# Tuning a minibinder against a Nitrospina phosphoribosyltransferase domain

The target is a phosphoribosyltransferase domain-containing protein from Nitrospina sp., and the sequence shown may be one domain of it.

Target sequence: MGIHHNNYNYTFEEYESDIKSLKDMLRGIKNIHLIAMYRGSIPIVVHLSNLLNCEMSIIKLEISNSNALNKEELKDEIEINDECLDELLSISKKMNKGFYLKRETYKPSTINVPQFISNNFKETDSLVVIDDIYKTGKTIGLIQQLMKEEYSNHSVRYYSLFGRKNDDGVVYLKENDKKWVTFPWEK

Starting binder: MTEFEKKVEKKKEEIKSIAENEELSKDETVQKVVDLLKETTKFSMLFLKVANFLLEIDDILEKR

Structure prediction before any mutation:
């Protein structure tokens, strides 16, 4: 019995209900500007920005050198046997390419920095960061640090569709009990 | 192919053309695709099918 066999099939009807709830939670915010976390939240934020008739921006986490990951760093981040890991690392080096496992972002040995693709915030904008799934808070913590350091004059709020109880101030609509979520657009 | 499916395929081809344009930076490419998607979002079913393709453009961008 593997953890990866426990999938939650997120239906279009559930999504529509949840996005309407999220819209209602946000509609009282003046001068709202949505921020999509690259990549998974982009469909959500595009849809929501049209429902709220507001601007949006995209923030990404630069993963500077995934092909520099070594075996010990990978074993610390994921549960994988040594033979499979050696094969993945050999393929990565042979192709001079990084890789992703199980939709999780690896931390390379270099520092990752959150970066806006474009940034046209007005000084009066209230910023709302939208994620699809809040997991460990690693990515959101880096974004929160950027926002505190560079955008301290803005109100910033953090939401996700799926999440869990947290001290990061991320408001979520649905509890994620460590199941894999399949979104309606991924089918 | 239904009329709906034809619309989806046309939008996917437009997105692919943008993603394959090496005159655009990767950031400019993502922004243009997002702008295109915002124009089509009142078709929520159509939007979701086209938006899923956005999540796949990373392979195209890596190959450039």
């Amino acid at each position: 019995m593997g953890i990866h066999h426990n999938n939650y099939n997120y239906t279009f009807e559930e999504y529509e209900s949840d996005i309407k709830s999220l819209k209602d939670m946000l509609r009282g915010i003046k001068n709202i500007h949505l921020i999509a976390m690259y990549r998974g939240s982009i469909p959500i934020v595009v849809h929501l920005s049209n429902l709220l008739n507001c601007e949006m921006s995209i923030i990404k986490l630069e993963i500077s050198n995934s092909n520099a990951l070594n075996k010990e760093e990978l074993k610390d981040e994921i549960e994988i046997n040594d033979e499979c890991l050696d094969e993945l690392l050999s393929i990565s080096k042979k192709m001079n390419k990084g890789f992703y496992l199980k939709r999780e972002t690896y931390k390379p040995s270099t520092i990752n920095v959150p970066q806006f693709i474009s940034n046209n915030f007005k000084e009066t904008d209230s910023l709302v960061v939208i994620d699809d799934i809040y997991k460990t808070g690693k990515t959101i913590g880096l974004i929160q640090q950027l926002m505190k350091e560079e955008y301290s004059n803005h109100s910033v709020r953090y939401y996700s569709l799926f999440g869990r109880k947290n001290d990061d101030g991320v408001v979520y609509l649905k509890e994620n009990d460590k199941k894999w979520v399949t979104f309606p657009w991924e089918k | 192919m239904t009329e709906f499916e034809k619309k989806v395929e046309k939008k996917k081809e437009e997105i692919k053309s943008i993603a394959e344009n090496e005159e655009l930076s990767k950031d400019e490419t993502v922004q243009k695709v997002v702008d295109l998607l915002k124009e089509t979002t009142k078709f929520s079913m159509l939007f979701l099918k086209v938006a899923n393709f956005l999540l796949e453009i990373d392979d195209i961008l890596e190959k450039r």

Every structure and binding outcome here is predicted by modelling the interface, not measured.

## Variant 1

With V30->F + V34->F + K38->H + L55->G, predicted binding is greatly reduced. In the parent sequence, the binder's second helix sets V30 against target Y38 and I117, V34 against target M56 and I58, and K38 within hydrogen-bonding reach of target S49, N50 and C54. On its third helix, L55 covers target R39 and P43.

The variant cannot be placed reliably on the target. The phenylalanines may be too bulky, while glycine removes a packing side chain and tends to destabilize helices. The starting binder remains the parent sequence.

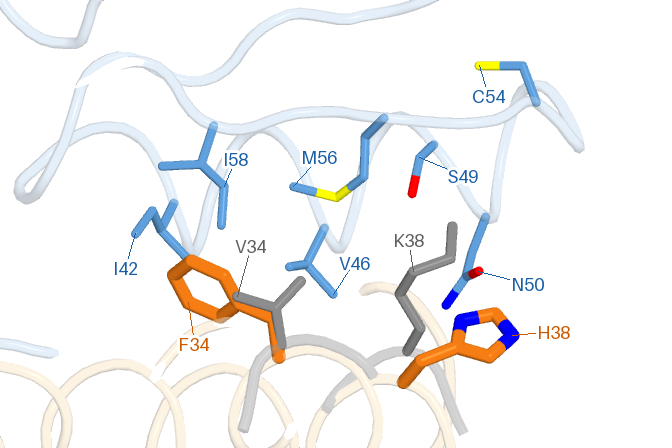
K38->H and V34->F laid onto the parent pose near target V46, N50, M56 and I58, with old side chains gray, new ones orange and target residues blue. These views use one predicted model apiece and draw its polar contacts as dashes; a bond that most other predictions lack is treated as absent in the text.

## Variant 2

S44->P + L55->Y improves the modelled interface. Binder S44 only grazes target F12, whereas proline, often well tolerated near the start of a helix, rests against that ring. Binder Y55 gives up leucine's contact with target P43 but lies against target R39, W185 and E186, with a hydrogen bond to E186 and a backbone hydrogen bond to R39.

Either substitution could explain the gain, which comes despite binder K38 losing its bonds to target S49 and C54. Both are carried forward.

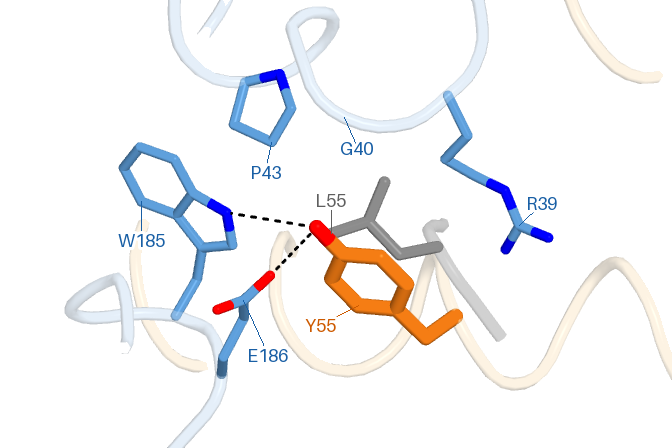
L55->Y among target R39, P43, W185 and E186.

## Variant 3

After V34->I + L54->Y, computed binding goes down. Binder V34 touches target I42, M56 and I58, but isoleucine keeps only M56. Tyrosine at binder position 54 retains target I42 and trades P43 for Y38. Meanwhile, binder V30 leaves target Y38, and binder D27 loses its salt bridge to target K60. The larger side chains may be displacing their neighbours, and neither is kept.

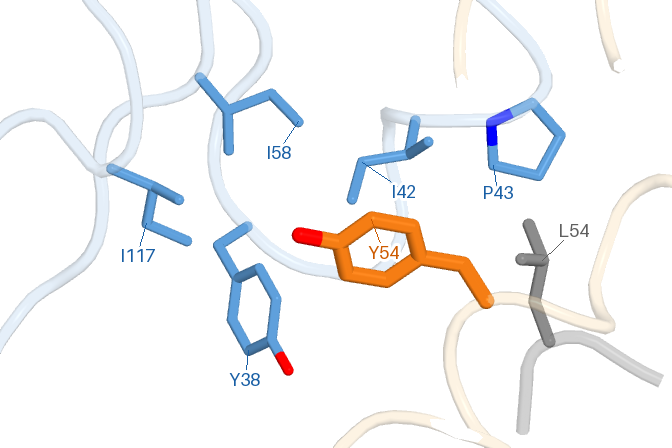
L54->Y beside target Y38, I42 and P43.

## Variant 4

K11->R + A51->S reduces predicted binding. Position 11, on the binder's first helix, has no lasting contact with the target in either form, and binder S51 sits against target P43 and W185 just as alanine does. Burying a hydroxyl can be costly, but the contacts do not explain the decline. The parent sequence stands.

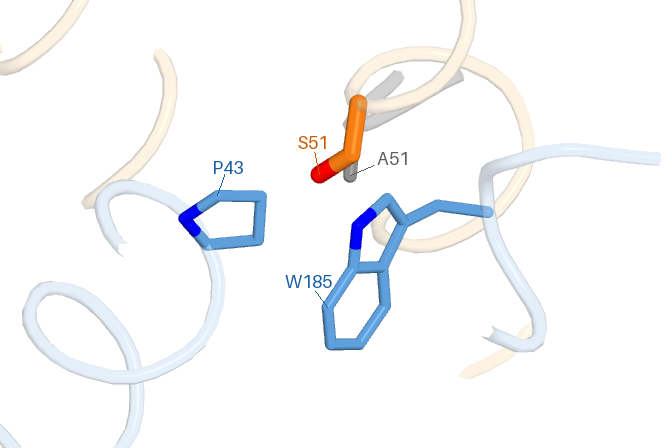
A51->S next to target P43 and W185.

## Variant 5

With D27->M + K38->P + N52->H + L54->R, the modelled interface deteriorates sharply. No dependable pose emerges, so the clues lie in the parent sequence. Methionine cannot reproduce the salt bridge from binder D27 to target K60, and histidine may disturb the bond from binder N52 to the backbone of target W185. Proline probably distorts the binder's second helix, while arginine brings charge to nonpolar target I42 and P43. All four are discarded.

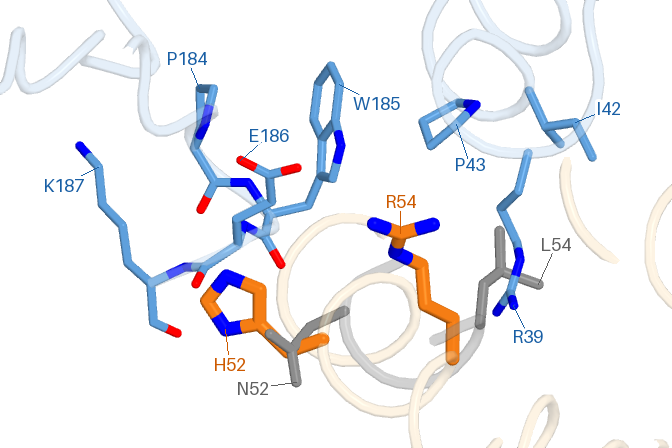
N52->H and L54->R laid onto the parent pose near target I42, P43 and W185.

## Variant 6

D27->N + Q31->K + L48->I + Y55->L sends computed binding far down. Neutral N27 on the binder loses the salt bridge to target K60 and contacts target S118 and N119 instead. Binder K31 loses glutamine's hydrogen bond to target S118, and binder L55 retains only packing against target R39.

Binder I48 keeps leucine's partners, target F12, P184 and W185, so the lost contacts at the other positions are the likelier cause. The variant is dropped.

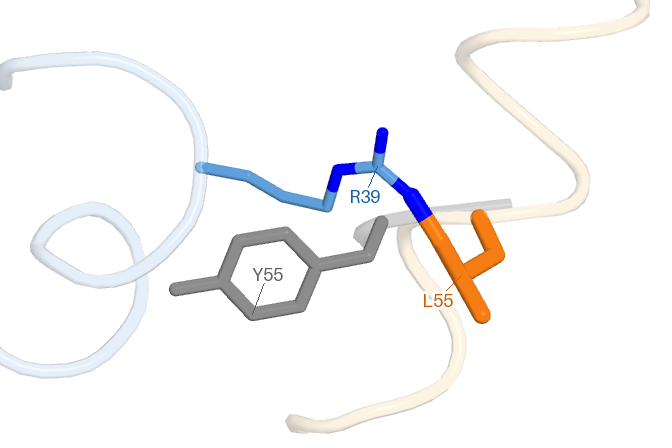
Y55->L near target R39, with the parent binder laid onto the new pose.

## Variant 7

For A51->F + L54->D, predicted binding is reduced. Binder A51 fits against target P43 and W185, yet the much larger phenylalanine only brushes W185. Aspartate at binder position 54 abandons target I42 and P43 and scarcely reaches target R39. The whole binder shifts, and its P44 leaves target F12. Crowding at one site and charge at the other are plausible causes. Neither substitution is retained.

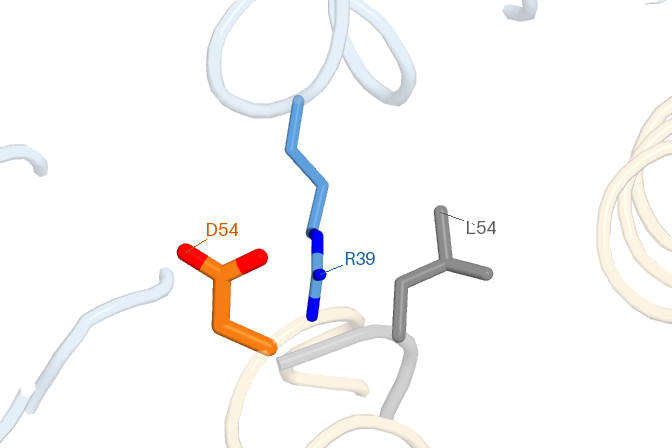
L54->D near target R39, with the parent binder laid onto the new pose.

## Variant 8

A51->E + D58->S makes the modelled interface deteriorate markedly. Binder E51 still touches target P43 and W185, but places a carboxylate on a largely nonpolar surface. Binder S58 hydrogen-bonds to target R39, replacing aspartate's salt bridge to that residue and losing its bond to target Y38. Binder Y55 also loses its hydrogen bonds. The variant may suffer both from adding an unpaired charge and from removing a paired one, and it is set aside.

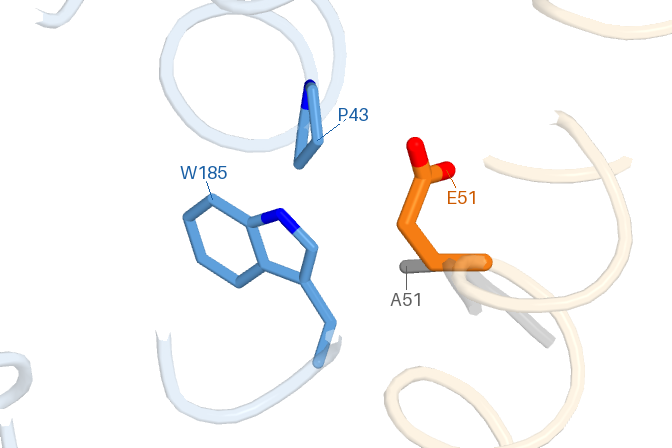
A51->E beside target P43 and W185.

## Variant 9

V34->T + Y55->L leaves predicted binding essentially unchanged. Threonine has nearly the shape of valine, and binder T34 preserves the contacts with target I42, M56 and I58. Binder L55 gives up target W185 and E186, but regains target P43 and keeps the backbone bond to target R39. Tyrosine therefore seems dispensable in this setting, a reason not to credit it alone for variant 2. The parent sequence keeps V34 and Y55.

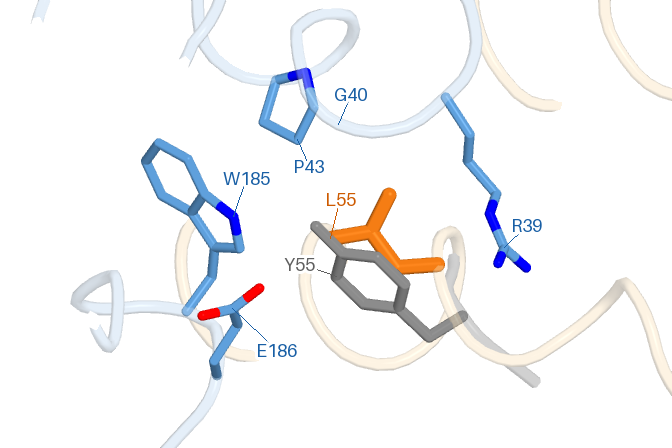
Y55->L among target R39, P43, W185 and E186.

## Variant 10

With K38->N + L54->M + E56->D + D58->Y, computed binding goes down steeply. The variant's placement is too uncertain to read contacts from. In the parent sequence, binder K38 stretches along target V46 and M56, which the shorter asparagine may not manage, and tyrosine cannot replace the charge that binder D58 offers target R39. The other substitutions look milder, since binder position 54 stays hydrophobic and E56 has no persistent target partner. None is kept.

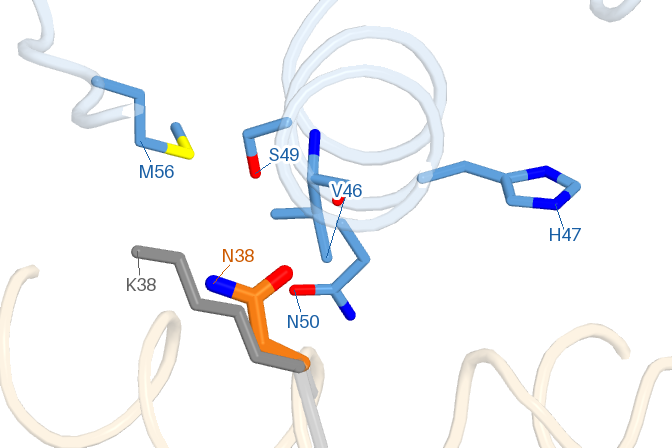
K38->N laid onto the parent pose near target V46, N50 and M56.

## Variant 11

L37->M + L54->R + Y55->D + D58->H greatly reduces predicted binding. Again there is no trustworthy pose. Methionine is a modest change where binder L37 meets target V46. However, charged residues replace binder L54, which covers target I42 and P43, and binder Y55, which covers target R39, W185 and E186. Binder position 58 also loses its acid. Together these probably undo much of the third helix's grip, and the parent sequence stays.

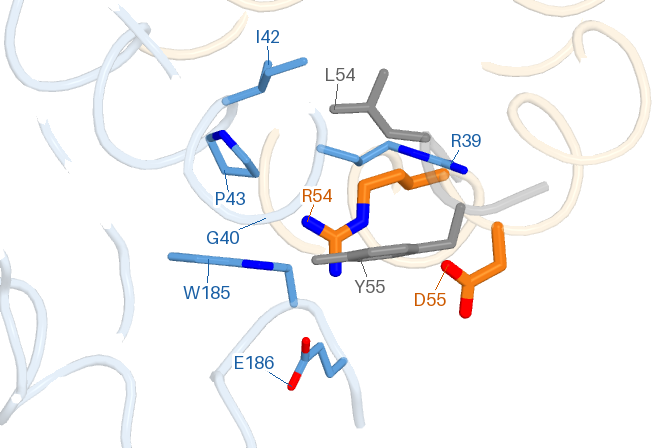
L54->R and Y55->D laid onto the parent pose near target R39, I42, P43, W185 and E186.

## Variant 12

With V30->M + A51->S, computed binding goes up. The longer, flexible methionine at binder position 30 reaches target I58 in place of Y38 and I117, while binder S51 stays against target P43 and W185. The gain comes even though binder D27 loses its salt bridge and binder V34 leaves target I58.

Because A51->S also appears in variant 4, methionine is the likelier contributor, though neither substitution is tested alone. Both enter the parent sequence.

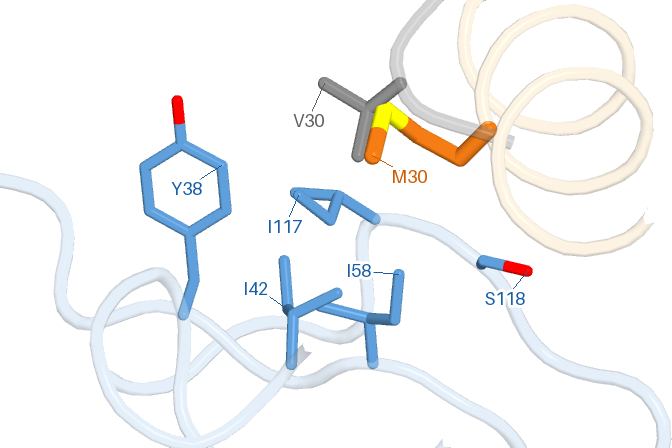
V30->M among target Y38, I58 and I117.

## Variant 13

Q31->L + L48->I improves predicted binding. Binder Q31, by now hydrogen-bonded to target N120, becomes a leucine resting on target I117. Covering that nonpolar side chain may be worth more than a hydrogen bond that competes with water. Binder I48 keeps target F12 and P184 but not W185. Elsewhere, binder D27 recovers its salt bridge to target K60, binder M30 moves from target I58 to Y38, and binder F47 gains target F12. Both substitutions are carried forward.

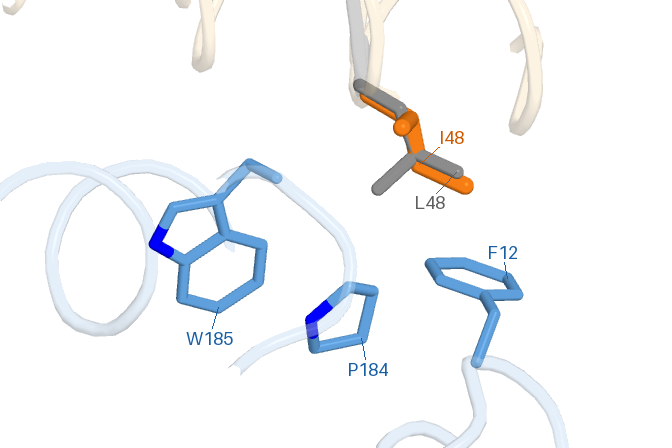
L48->I beside target F12, P184 and W185.

## Variant 14

After K7->R + K12->M + E62->Q + R64->Q, the modelled interface improves. These positions lie in the binder's first helix and at its C-terminal end, and none holds a target contact before or after. Packing shifts elsewhere, with binder V34 exchanging target M56 for I58 and binder L37 taking over target P43 from binder L54. The contacts offer no clear explanation, though an indirect effect on the binder's fold is possible. All four join the parent sequence.

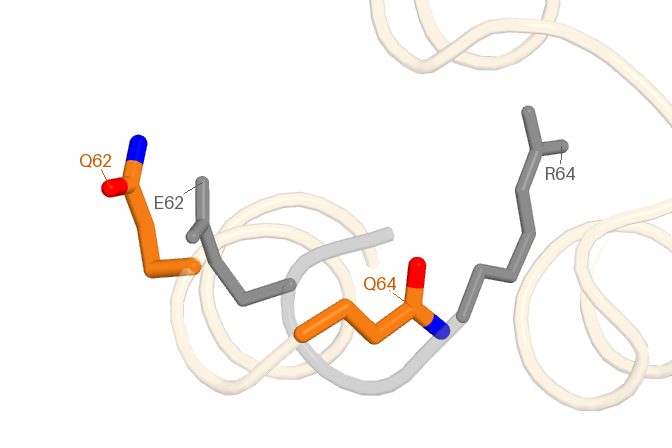
Binder E62->Q and R64->Q, with no target residue near enough to draw.

## Variant 15

For M30->Y + F47->N + I48->T + D58->S, computed binding goes down sharply. Binder F47 nestles among target F12, Y15, P43, H47 and W185, whereas asparagine offers only a hydrogen bond to H47. Binder T48 loses target F12, and binder S58 hydrogen-bonds to target Y38 and R39 without a salt bridge. Binder Y30 adds packing against target I42 and I117, but any benefit seems outweighed by the lost hydrophobic cover and charge pairing. The variant is not kept.

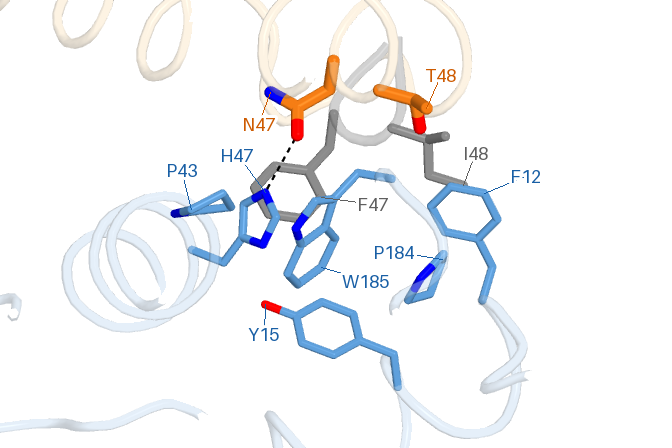
F47->N and I48->T among target F12, Y15, P43, H47 and W185.

## What the target wants from a binder

The best design is variant 14, whose predicted binding is greatly improved over the start and whose interface is modelled with confidence. It carries K7->R + K12->M + V30->M + Q31->L + S44->P + L48->I + A51->S + L55->Y + E62->Q + R64->Q.

Final binder: MTEFEKRVEKKMEEIKSIAENEELSKDETMLKVVDLLKETTKFPMLFIKVSNFLYEIDDILQKQ

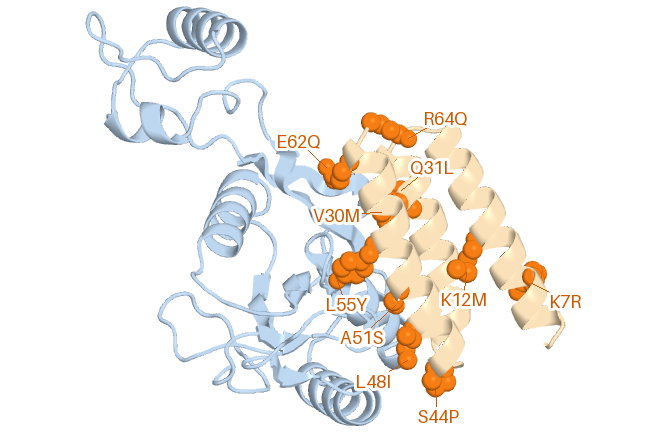
The final complex, with the target pale blue, the binder pale orange and side chains that differ from the start as orange spheres.

The predictions favor a mostly hydrophobic face built from the binder's second and third helices. On the third, P44, F47 and I48 cover the target's aromatic patch around F12 and W185. Binder position 51 suits a small alanine or serine, position 54 a leucine against target I42, and position 55 a tyrosine or leucine against target R39. On the second helix, M30, L31, a valine-sized residue at 34 and L37 meet target Y38, I117, I58 and V46, respectively.

Around this face, the predictions favor matched polar partners: binder D58 and D59 with target R39, binder D27 with target K60, binder K38 and T41 with target N50, and binder N52 with the backbone of target W185.

Since substitutions always come in groups, the warnings are inferences. The predictions argue against extra bulk at binder positions 34 and 51, charge at 51, 54 and 55, small polar residues at 47 and 48, replacing K38 or the acids at 27 and 58, and placing glycine or proline well inside a contacting helix.